# Reshaping a minibinder for a DUF7455 protein

An aspartate sits in a loop between two cysteines, offering a negative charge beside a patch of leucines and a phenylalanine. This is our site on the target, a DUF7455 domain-containing protein from Actinomycetota.

The target sequence: MTTLEQERTDEVESADRPLSALDRCDSCGAQAYVRVLLGGSELLFCAHHANKHESKLRPMAEAWHDETHKLNA

The starting minibinder, 78 residues long: SPSPAEVRAMFEDLIRRIEDLYAEIMREFPGSLRKRRMARRAIRKFRLFVRGVRRPTEESVLVLEVQLDRLDAIKNLQ

Predicted structure:
């Protein structure tokens, strides 16, 4: 944490903040397009690794936030 | 579903496997500065996560499985 206010709030902030080119896939280091909250951790994935891990992780995840639509823009 | 003892055993097994894979990457010859840098960042994140886990859960096991896959991907670069 935290600039401030947060923990606050920012469970929502964490879940909803947009991903950018600075956000890197935890599996390969490419740009992340999916954010996963799991086991008190944030995991970030590119589209490939999000797809690879989805069937196992998504049922257990606290949140699964998918911005892969940006690849089609 | 696995018992708490089984979850702990899975968690500890993954710790050992992740540390072993890190050691393999770091002794690889010829070595890659890029691979070593990526592995050092990954192992630091892993070790900090493990230090924060008092009682392993199925979710914490899944986090370690992702981290094992990360190190495996680093090892297989190029």
């Amino acid at each position: 944490m935290t600039t401030l206010e947060q923990e606050r709030t920012d469970e929502v902030e964490s879940a909803d903040r947009p991903l950018s080119a600075l956000d890197r896939c935890d599996s390969c280091g490419a740009q992340a397009y999916v954010r996963v909250l799991l086991g008190g951790s944030e995991l970030l994935f590119c589209a490939h690794h999000a797809n690879k891990h989805e069937s196992k992780l998504r049922p257990m995840a606290e949140a699964w936030h998918d911005e892969t639509h940006k690849l089609n823009a | 579903s696995p018992s708490p003892a089984e979850v702990r055993a899975m968690f500890e097994d993954l710790i050992r496997r992740i540390e072993d894979l890190y050691a393999e990457i770091m002794r690889e010859f010829p070595g890659s500065l890029r691979k070593r840098r990526m592995a050092r960042r990954a192992i630091r994140k892993f070790r900090l996560f493990v230090r924060g886990v008092r009682r392993p859960t199925e979710e914490s096991v899944l986090v370690l499985e992702v981290q094992l896959d990360r190190l495996d991907a680093i090892k297989n670069l190029q």

At the outset, Lys45 on the binder's second helix forms a salt bridge with that aspartate, target Asp26, while the third helix supplies the other contacts. Every structure and every change in binding here is computed, not measured. Each step makes one or more swaps in the parent sequence, the best design so far.

## Step 1: Glycine in place of Leu77

Binder Leu77, in the tail, has no steady target contact. Tighter or looser binding with glycine?

Prediction: Neither, really. The pose shifts, but glycine finds no partner either, and there seems little to lose here. The parent sequence stays.

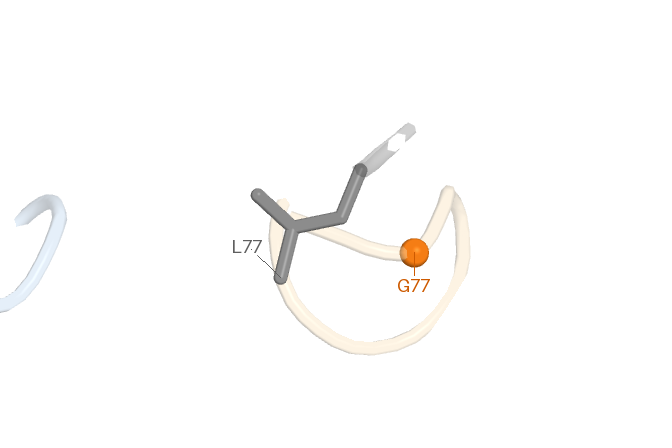
Glycine in place of Leu77, with the old side chain gray and the new residue orange; target residues, blue in close-ups, are too distant to appear. Each close-up shows one of several predicted models, with close polar atoms joined by dashes; only those that persist from model to model count as bonds in the text.

## Step 2: Alanine in place of Leu21 and Glu59, asparagine in place of Leu48

Neither binder leucine holds a target contact, while Glu59 rests against target Leu38 and Met60. What happens to binding with all three swaps?

Prediction: It improves, and all three carry forward. Ala59 keeps target Leu38, and binder Val63 gains target Ser41. Removing a charge beside a leucine may help, but no swap can be credited alone.

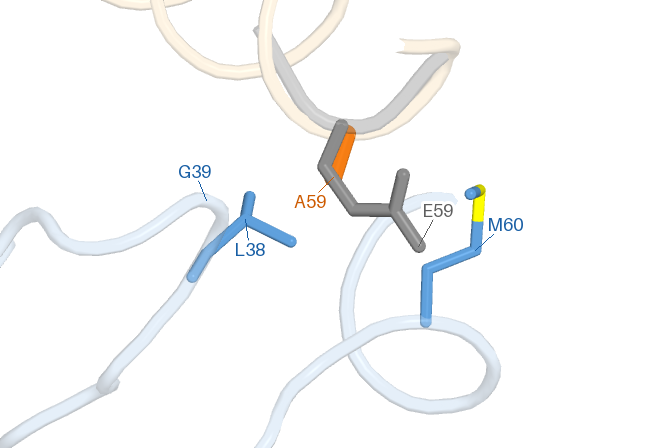
Alanine in place of Glu59, with target Leu38, Gly39 and Met60.

## Step 3: Isoleucine in place of Leu62, histidine in place of Asp69, serine in place of Arg70

Binder Leu62 lies against target Lys56, Leu57 and Met60. Asp69 grazes target His53, and Arg70 touches target Asp26 and hydrogen-bonds to its backbone. How do these swaps change affinity?

Prediction: They probably lower it, so none is kept. Ile62 trades target Leu57 for Leu38, His69 hydrogen-bonds to target Lys52, and Ser70 keeps the backbone bond and adds one to target Ser27. New hydrogen bonds need not pay, perhaps because they replace bonds to water.

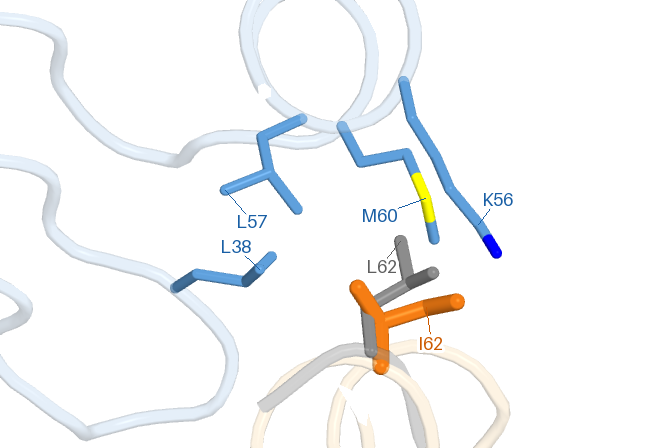
Isoleucine in place of Leu62, with target Leu38, Lys56, Leu57 and Met60.

## Step 4: Aspartate in place of Ala59

Binder Ala59 touches target Leu38. Does the aspartate variant outperform the parent sequence?

Prediction: No, it underperforms badly, and alanine stays. Asp59 still meets that leucine, but binder Glu58 loses target Met60 and Val63 loses target Ser41. In this pose, holding a charge against a hydrophobic side chain is probably costly.

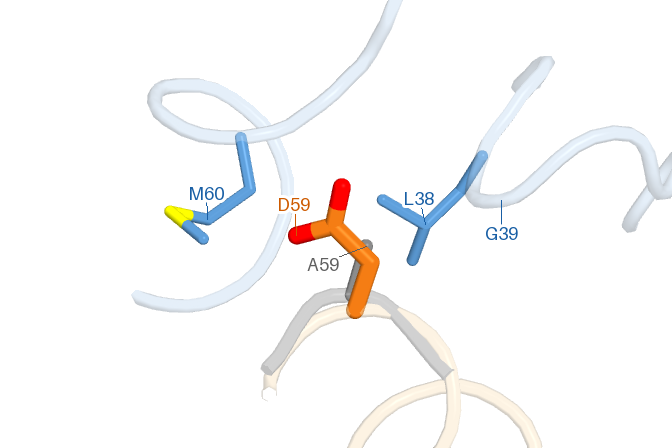
Aspartate in place of Ala59, with target Leu38, Gly39 and Met60.

## Step 5: Arginine in place of Lys45, isoleucine in place of Ala59 and Val66

Binder Lys45 bonds to target Asp26 and the Glu42 backbone. Ala59 touches target Leu38, and Val66 nestles among target Leu43, Phe45 and Leu57. Gain, loss or no change?

Prediction: A large loss, and the swaps are dropped. The pose shifts, Arg45 keeps only the salt bridge, Ile59 adds target Met60, and Ile66 meets target Phe45 and His53 without either leucine. Extra bulk may unseat the helices, though we cannot say which swap is responsible.

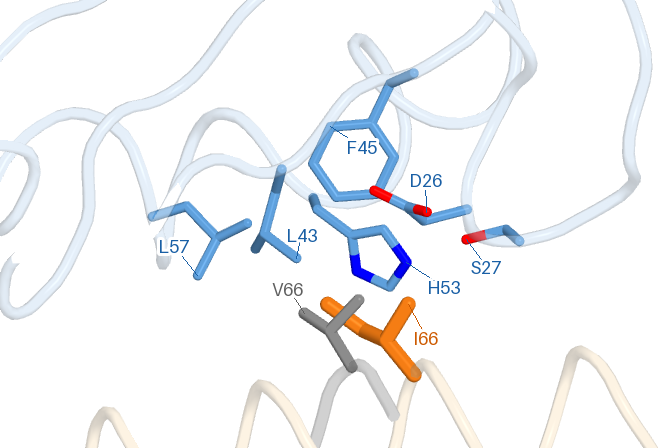
Isoleucine in place of Val66, with target Leu43, Phe45, His53 and Leu57.

## Step 6: Isoleucine in place of Arg70

Binder Arg70 leans on target Asp26 and hydrogen-bonds to its backbone. Would isoleucine be a step backward?

Prediction: No, a large step forward, and it joins the parent sequence. Ile70 fits against target Asp26 and Phe45, whose aromatic ring probably suits a compact hydrophobic neighbor.

Elsewhere, binder Arg34 bonds to the backbone of target Cys28, Phe49 meets target Gly39, and Ala73 meets target Ser27. Binder Ala59 eases away from target Leu38, and Glu65 loses its salt bridge to target Lys56.

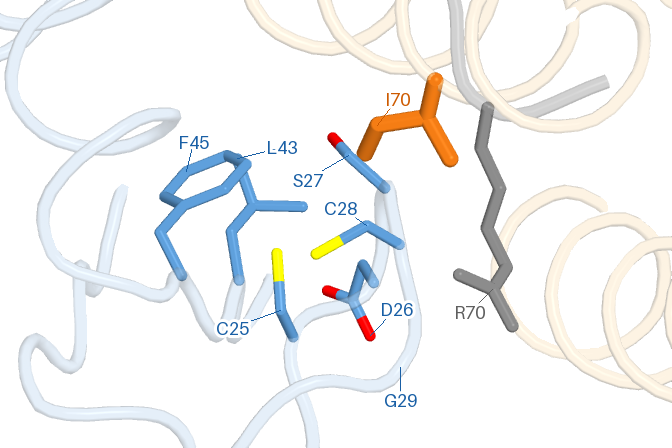
Isoleucine in place of Arg70, with target Asp26, Ser27, Leu43 and Phe45.

## Step 7: Arginine in place of Ile74

Binder Ile74 only brushes target Asp26 and Ser27. Tighter or looser binding with arginine?

Prediction: Much looser, so isoleucine stays. Arg74 finds no steady partner, and binder Arg34, Phe49 and Asp69 lose target Cys28, Gly39 and His53, respectively. Isoleucine's faint contacts do not explain so large an effect.

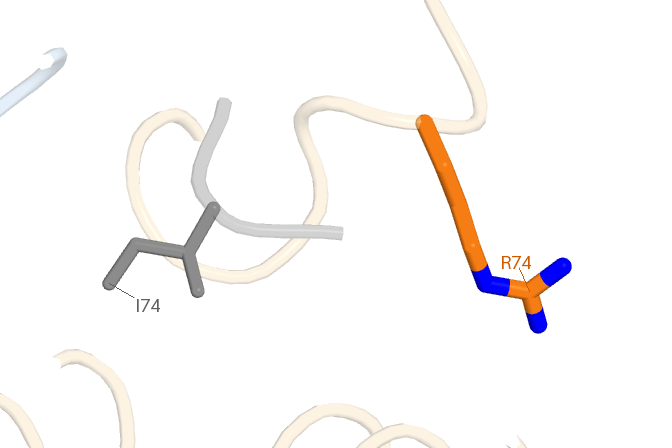
Arginine in place of Ile74, with the old binder laid onto the new pose and no target residue near enough to draw.

## Step 8: Serine in place of Asp69

Binder Asp69 rests against target His53. What happens to binding if we go with serine?

Prediction: Nothing really, and aspartate stays. Ser69 only skims the histidine, while binder Glu65 regains its salt bridge to target Lys56, possibly compensating.

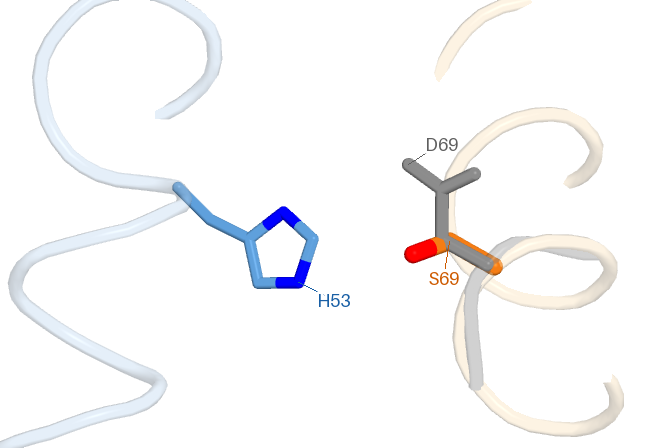
Serine in place of Asp69, with target His53.

## Step 9: Aspartate in place of Ala59

With Ile70 in the parent sequence, binder Ala59 only grazes target Leu38 and Met60. How does aspartate change affinity?

Prediction: It probably raises it, and the swap carries forward. Asp59 meets target Met60, binder Phe49 moves onto target Leu38, and Lys45 adds a backbone hydrogen bond with target Ser41. Binder Leu62 gives up target Leu57 and Met60.

This same swap fares badly in step 4. Ile70 is the only difference in sequence, and it plausibly reseats the helix so that the charge escapes target Leu38.

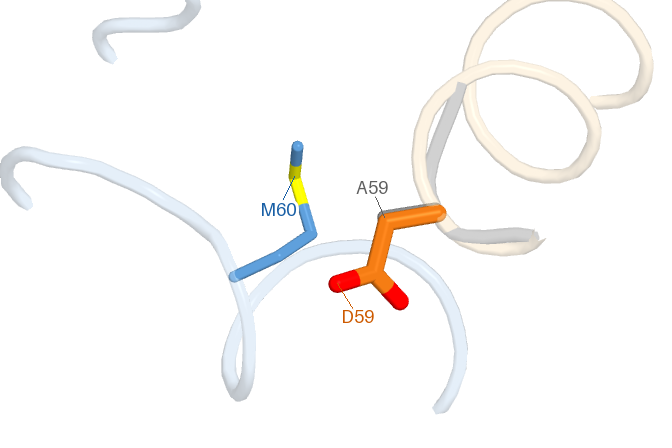
Aspartate in place of Ala59 beside target Met60, with the old binder laid onto the new pose.

## Step 10: Leucine in place of Phe49, tryptophan in place of Val63, alanine in place of Val66

Binder Phe49 touches target Leu38, Val63 touches target Leu38 and Met60, and Val66 meets target His53, Lys56 and Leu57. Does this variant outperform the parent sequence?

Prediction: No, it underperforms and is set aside. Trp63 spreads across target Val36, Leu38, Leu43, Leu57 and Met60, but Ala66 keeps only target Leu57, and Leu49 just skims target Ser41. Hydrogen bonds to target Ser41 and His53 vanish. The ring's wider reach apparently cannot offset the losses around it.

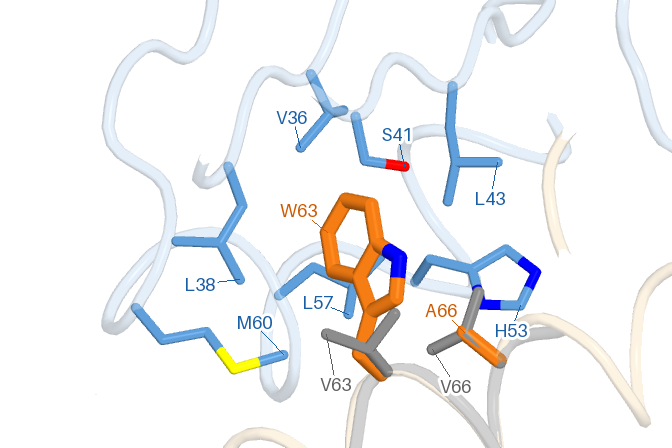
Tryptophan in place of Val63 and alanine in place of Val66 near target Leu38, Leu43, Leu57 and Met60, with the old binder laid onto the new pose.

## Step 11: Methionine in place of Leu77

Binder Leu77 now lies against target Cys28. Gain, loss or no change from methionine?

Prediction: No real change, and leucine stays. Methionine, similarly hydrophobic, keeps the contact, though binder Arg41 loses its salt bridge to target Asp26.

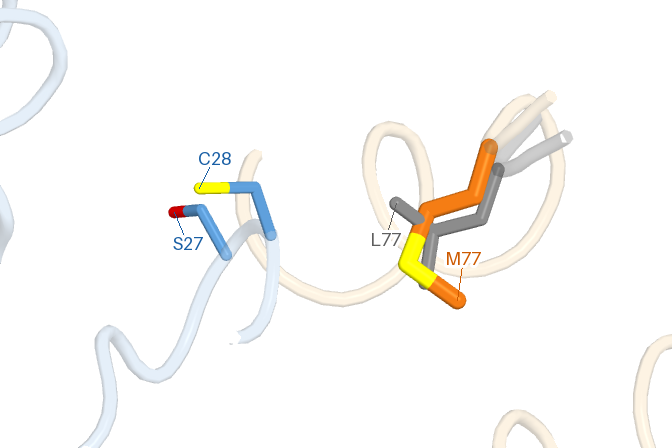
Methionine in place of Leu77, with target Ser27 and Cys28.

## Step 12: Valine in place of Leu77

Valine shortens the binder side chain that meets target Cys28. Would that be a step backward?

Prediction: No, more like standing still. Val77 reaches the same cysteine, suggesting that exact shape matters little here. The parent sequence is unchanged.

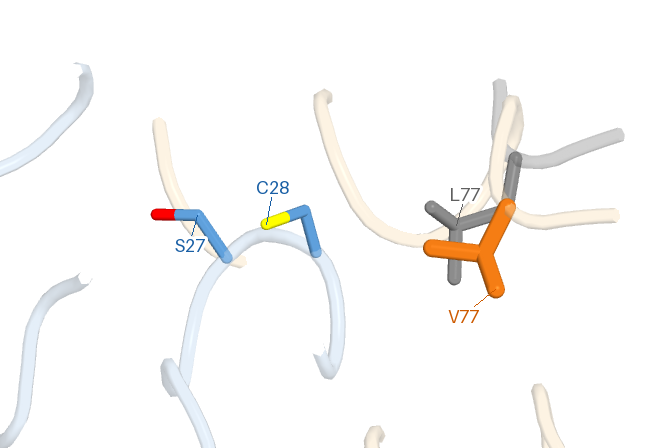
Valine in place of Leu77, with target Ser27 and Cys28.

## Step 13: Glutamate in place of Asp20, leucine in place of Phe29, asparagine in place of Leu62

Of these binder residues, only Leu62 has a steady partner, target Lys56. Tighter or looser binding after the swaps?

Prediction: Neither, really, and none is kept. Asn62 still touches the lysine, and the other two remain without partners. Beside that flexible, charged neighbor, position 62 may not need to be hydrophobic.

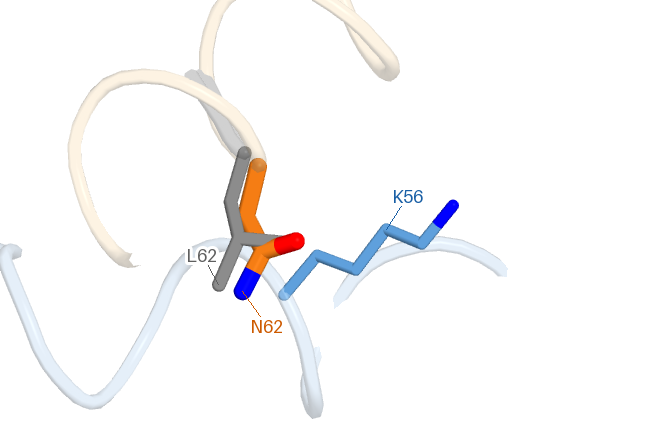
Asparagine in place of Leu62, with target Lys56.

## Step 14: Glycine in place of Val63

Binder Val63 sits against target Leu38 and Met60. What happens to binding if glycine removes the side chain?

Prediction: It is roughly unchanged, and valine stays. Gly63 hardly reaches target Leu57 and Met60, while binder Lys45 gains target Leu43. Valine's contacts appear dispensable.

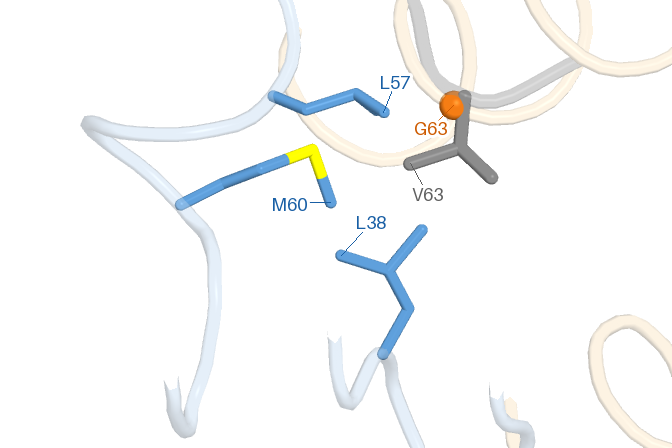
Glycine in place of Val63, with target Leu38, Leu57 and Met60.

## Step 15: Threonine in place of Phe49

Binder Phe49 leans on target Leu38. How does threonine change affinity?

Prediction: It probably leaves it unchanged, so phenylalanine remains. Thr49 hydrogen-bonds to target Ser41 as binder Lys45 loses its own bond there, perhaps an even exchange.

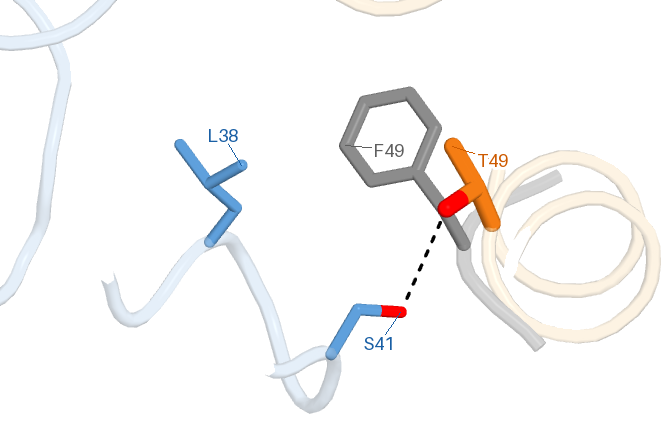
Threonine in place of Phe49, with target Leu38 and Ser41.

## Step 16: Tryptophan in place of Asp59, serine in place of Ile74 and Leu77

Binder Asp59 touches target Met60, Ile74 brushes target Asp26 and Ser27, and Leu77 meets target Cys28. Does this variant outperform the parent sequence?

Prediction: No, it falls far short and is dropped. Trp59 takes up target Leu38, which binder Phe49 loses. Ser74 grazes target Ser27, and Ser77 has no steady contact. Crowding at 59 could contribute, as could losing Ile74, which would echo step 7.

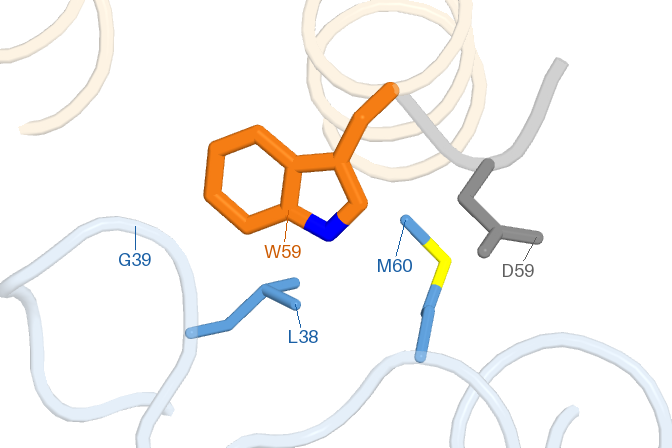
Tryptophan in place of Asp59, with target Leu38, Gly39 and Met60.

## Step 17: Glutamine in place of Ala73

Binder Ala73 sits against target Ser27. Gain, loss or no change from glutamine?

Prediction: No change to speak of, and alanine stays. Gln73 keeps that contact and hydrogen-bonds to target His49, but binder Lys45 loses its bond to target Ser41, possibly cancelling any benefit.

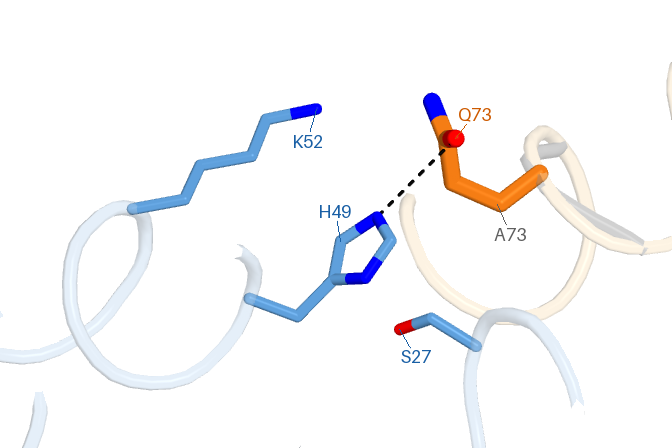
Glutamine in place of Ala73, with target Ser27, His49 and Lys52.

## Step 18: Asparagine in place of Arg41, proline in place of Lys45, glutamine in place of Asn48

Binder Arg41 and Lys45 both form salt bridges with target Asp26 and bond to the target's backbone, while Asn48 skims target Ser41. Would these swaps be a step backward?

Prediction: Yes, binding worsens, and the parent sequence stands. Asn41 has no steady partner, Pro45 touches target Ser41 and Leu43, and Gln48 grazes target Gly39 and Ser41. Losing both salt bridges is a likely cause, though proline may also strain the helix.

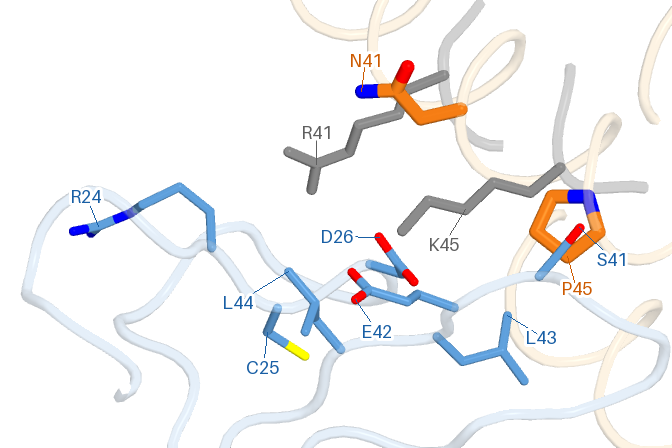
Proline in place of Lys45 and asparagine in place of Arg41, with target Arg24, Asp26, Ser41, Glu42 and Leu43.

## Step 19: Glutamate in place of Asp59

Binder Asp59 rests against target Met60. Tighter or looser binding with the longer acid?

Prediction: Neither, really, and aspartate stays. Glu59 keeps the contact, and binder Phe49 and Ser60 also reach that methionine. This pose seems to accept either acid.

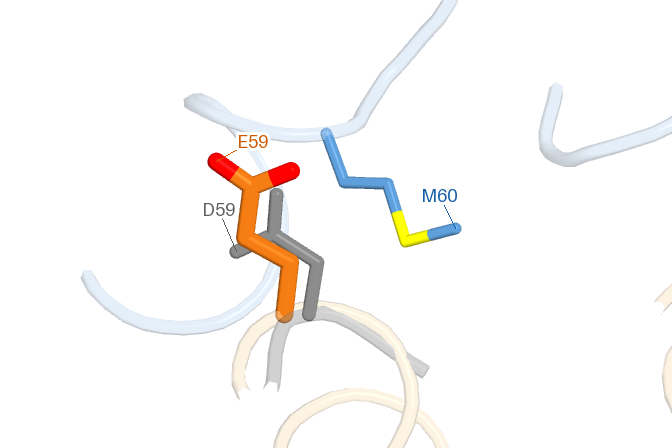
Glutamate in place of Asp59, with target Met60.

## What does this target want from a binder?

The best design is the one from step 9: SPSPAEVRAMFEDLIRRIEDAYAEIMREFPGSLRKRRMARRAIRKFRNFVRGVRRPTEDSVLVLEVQLDILDAIKNLQ

It carries alanine in place of Leu21, asparagine in place of Leu48, aspartate in place of Glu59 and isoleucine in place of Arg70. It is predicted to bind far better than the start, with a confidently modelled interface.

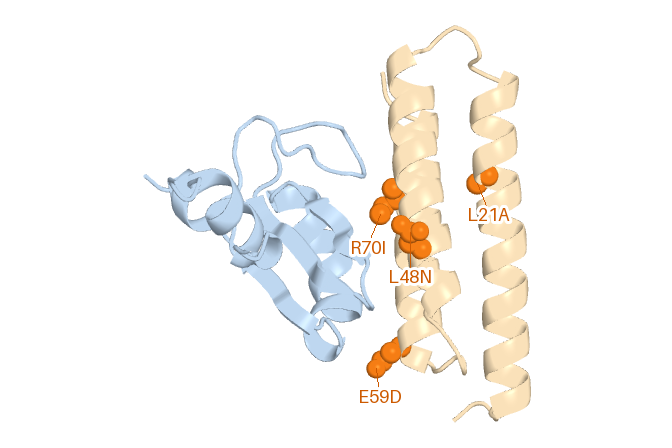
The final complex, with the target pale blue, the binder pale orange and the side chains that differ from the start as orange spheres.

Most clearly, the predictions favor a compact hydrophobic side chain at binder position 70, where isoleucine meets target Asp26, Leu43 and Phe45. They also favor keeping Ile74, despite its faint contacts. On the weaker evidence of combined swaps, they favor valine at 66, against target His53, Lys56 and Leu57, and positive charge facing target Asp26 from positions 41 and 45, although the Arg41 salt bridge can lapse at little cost.

Binder position 59 depends on its surroundings: aspartate is favored beside target Met60 once Ile70 is present, but strongly disfavored against target Leu38 before that. Positions 49, 62, 63, 69, 73 and 77 line the interface, yet each tolerates at least one substitute.

The predictions argue against arginine at 74 and against the combinations that put bulky hydrophobic residues at 59, resize Val66 or strip both positive charges from around target Asp26. They give no consistent reward for extra contacts or hydrogen bonds, so each swap is best judged in the sequence that will carry it.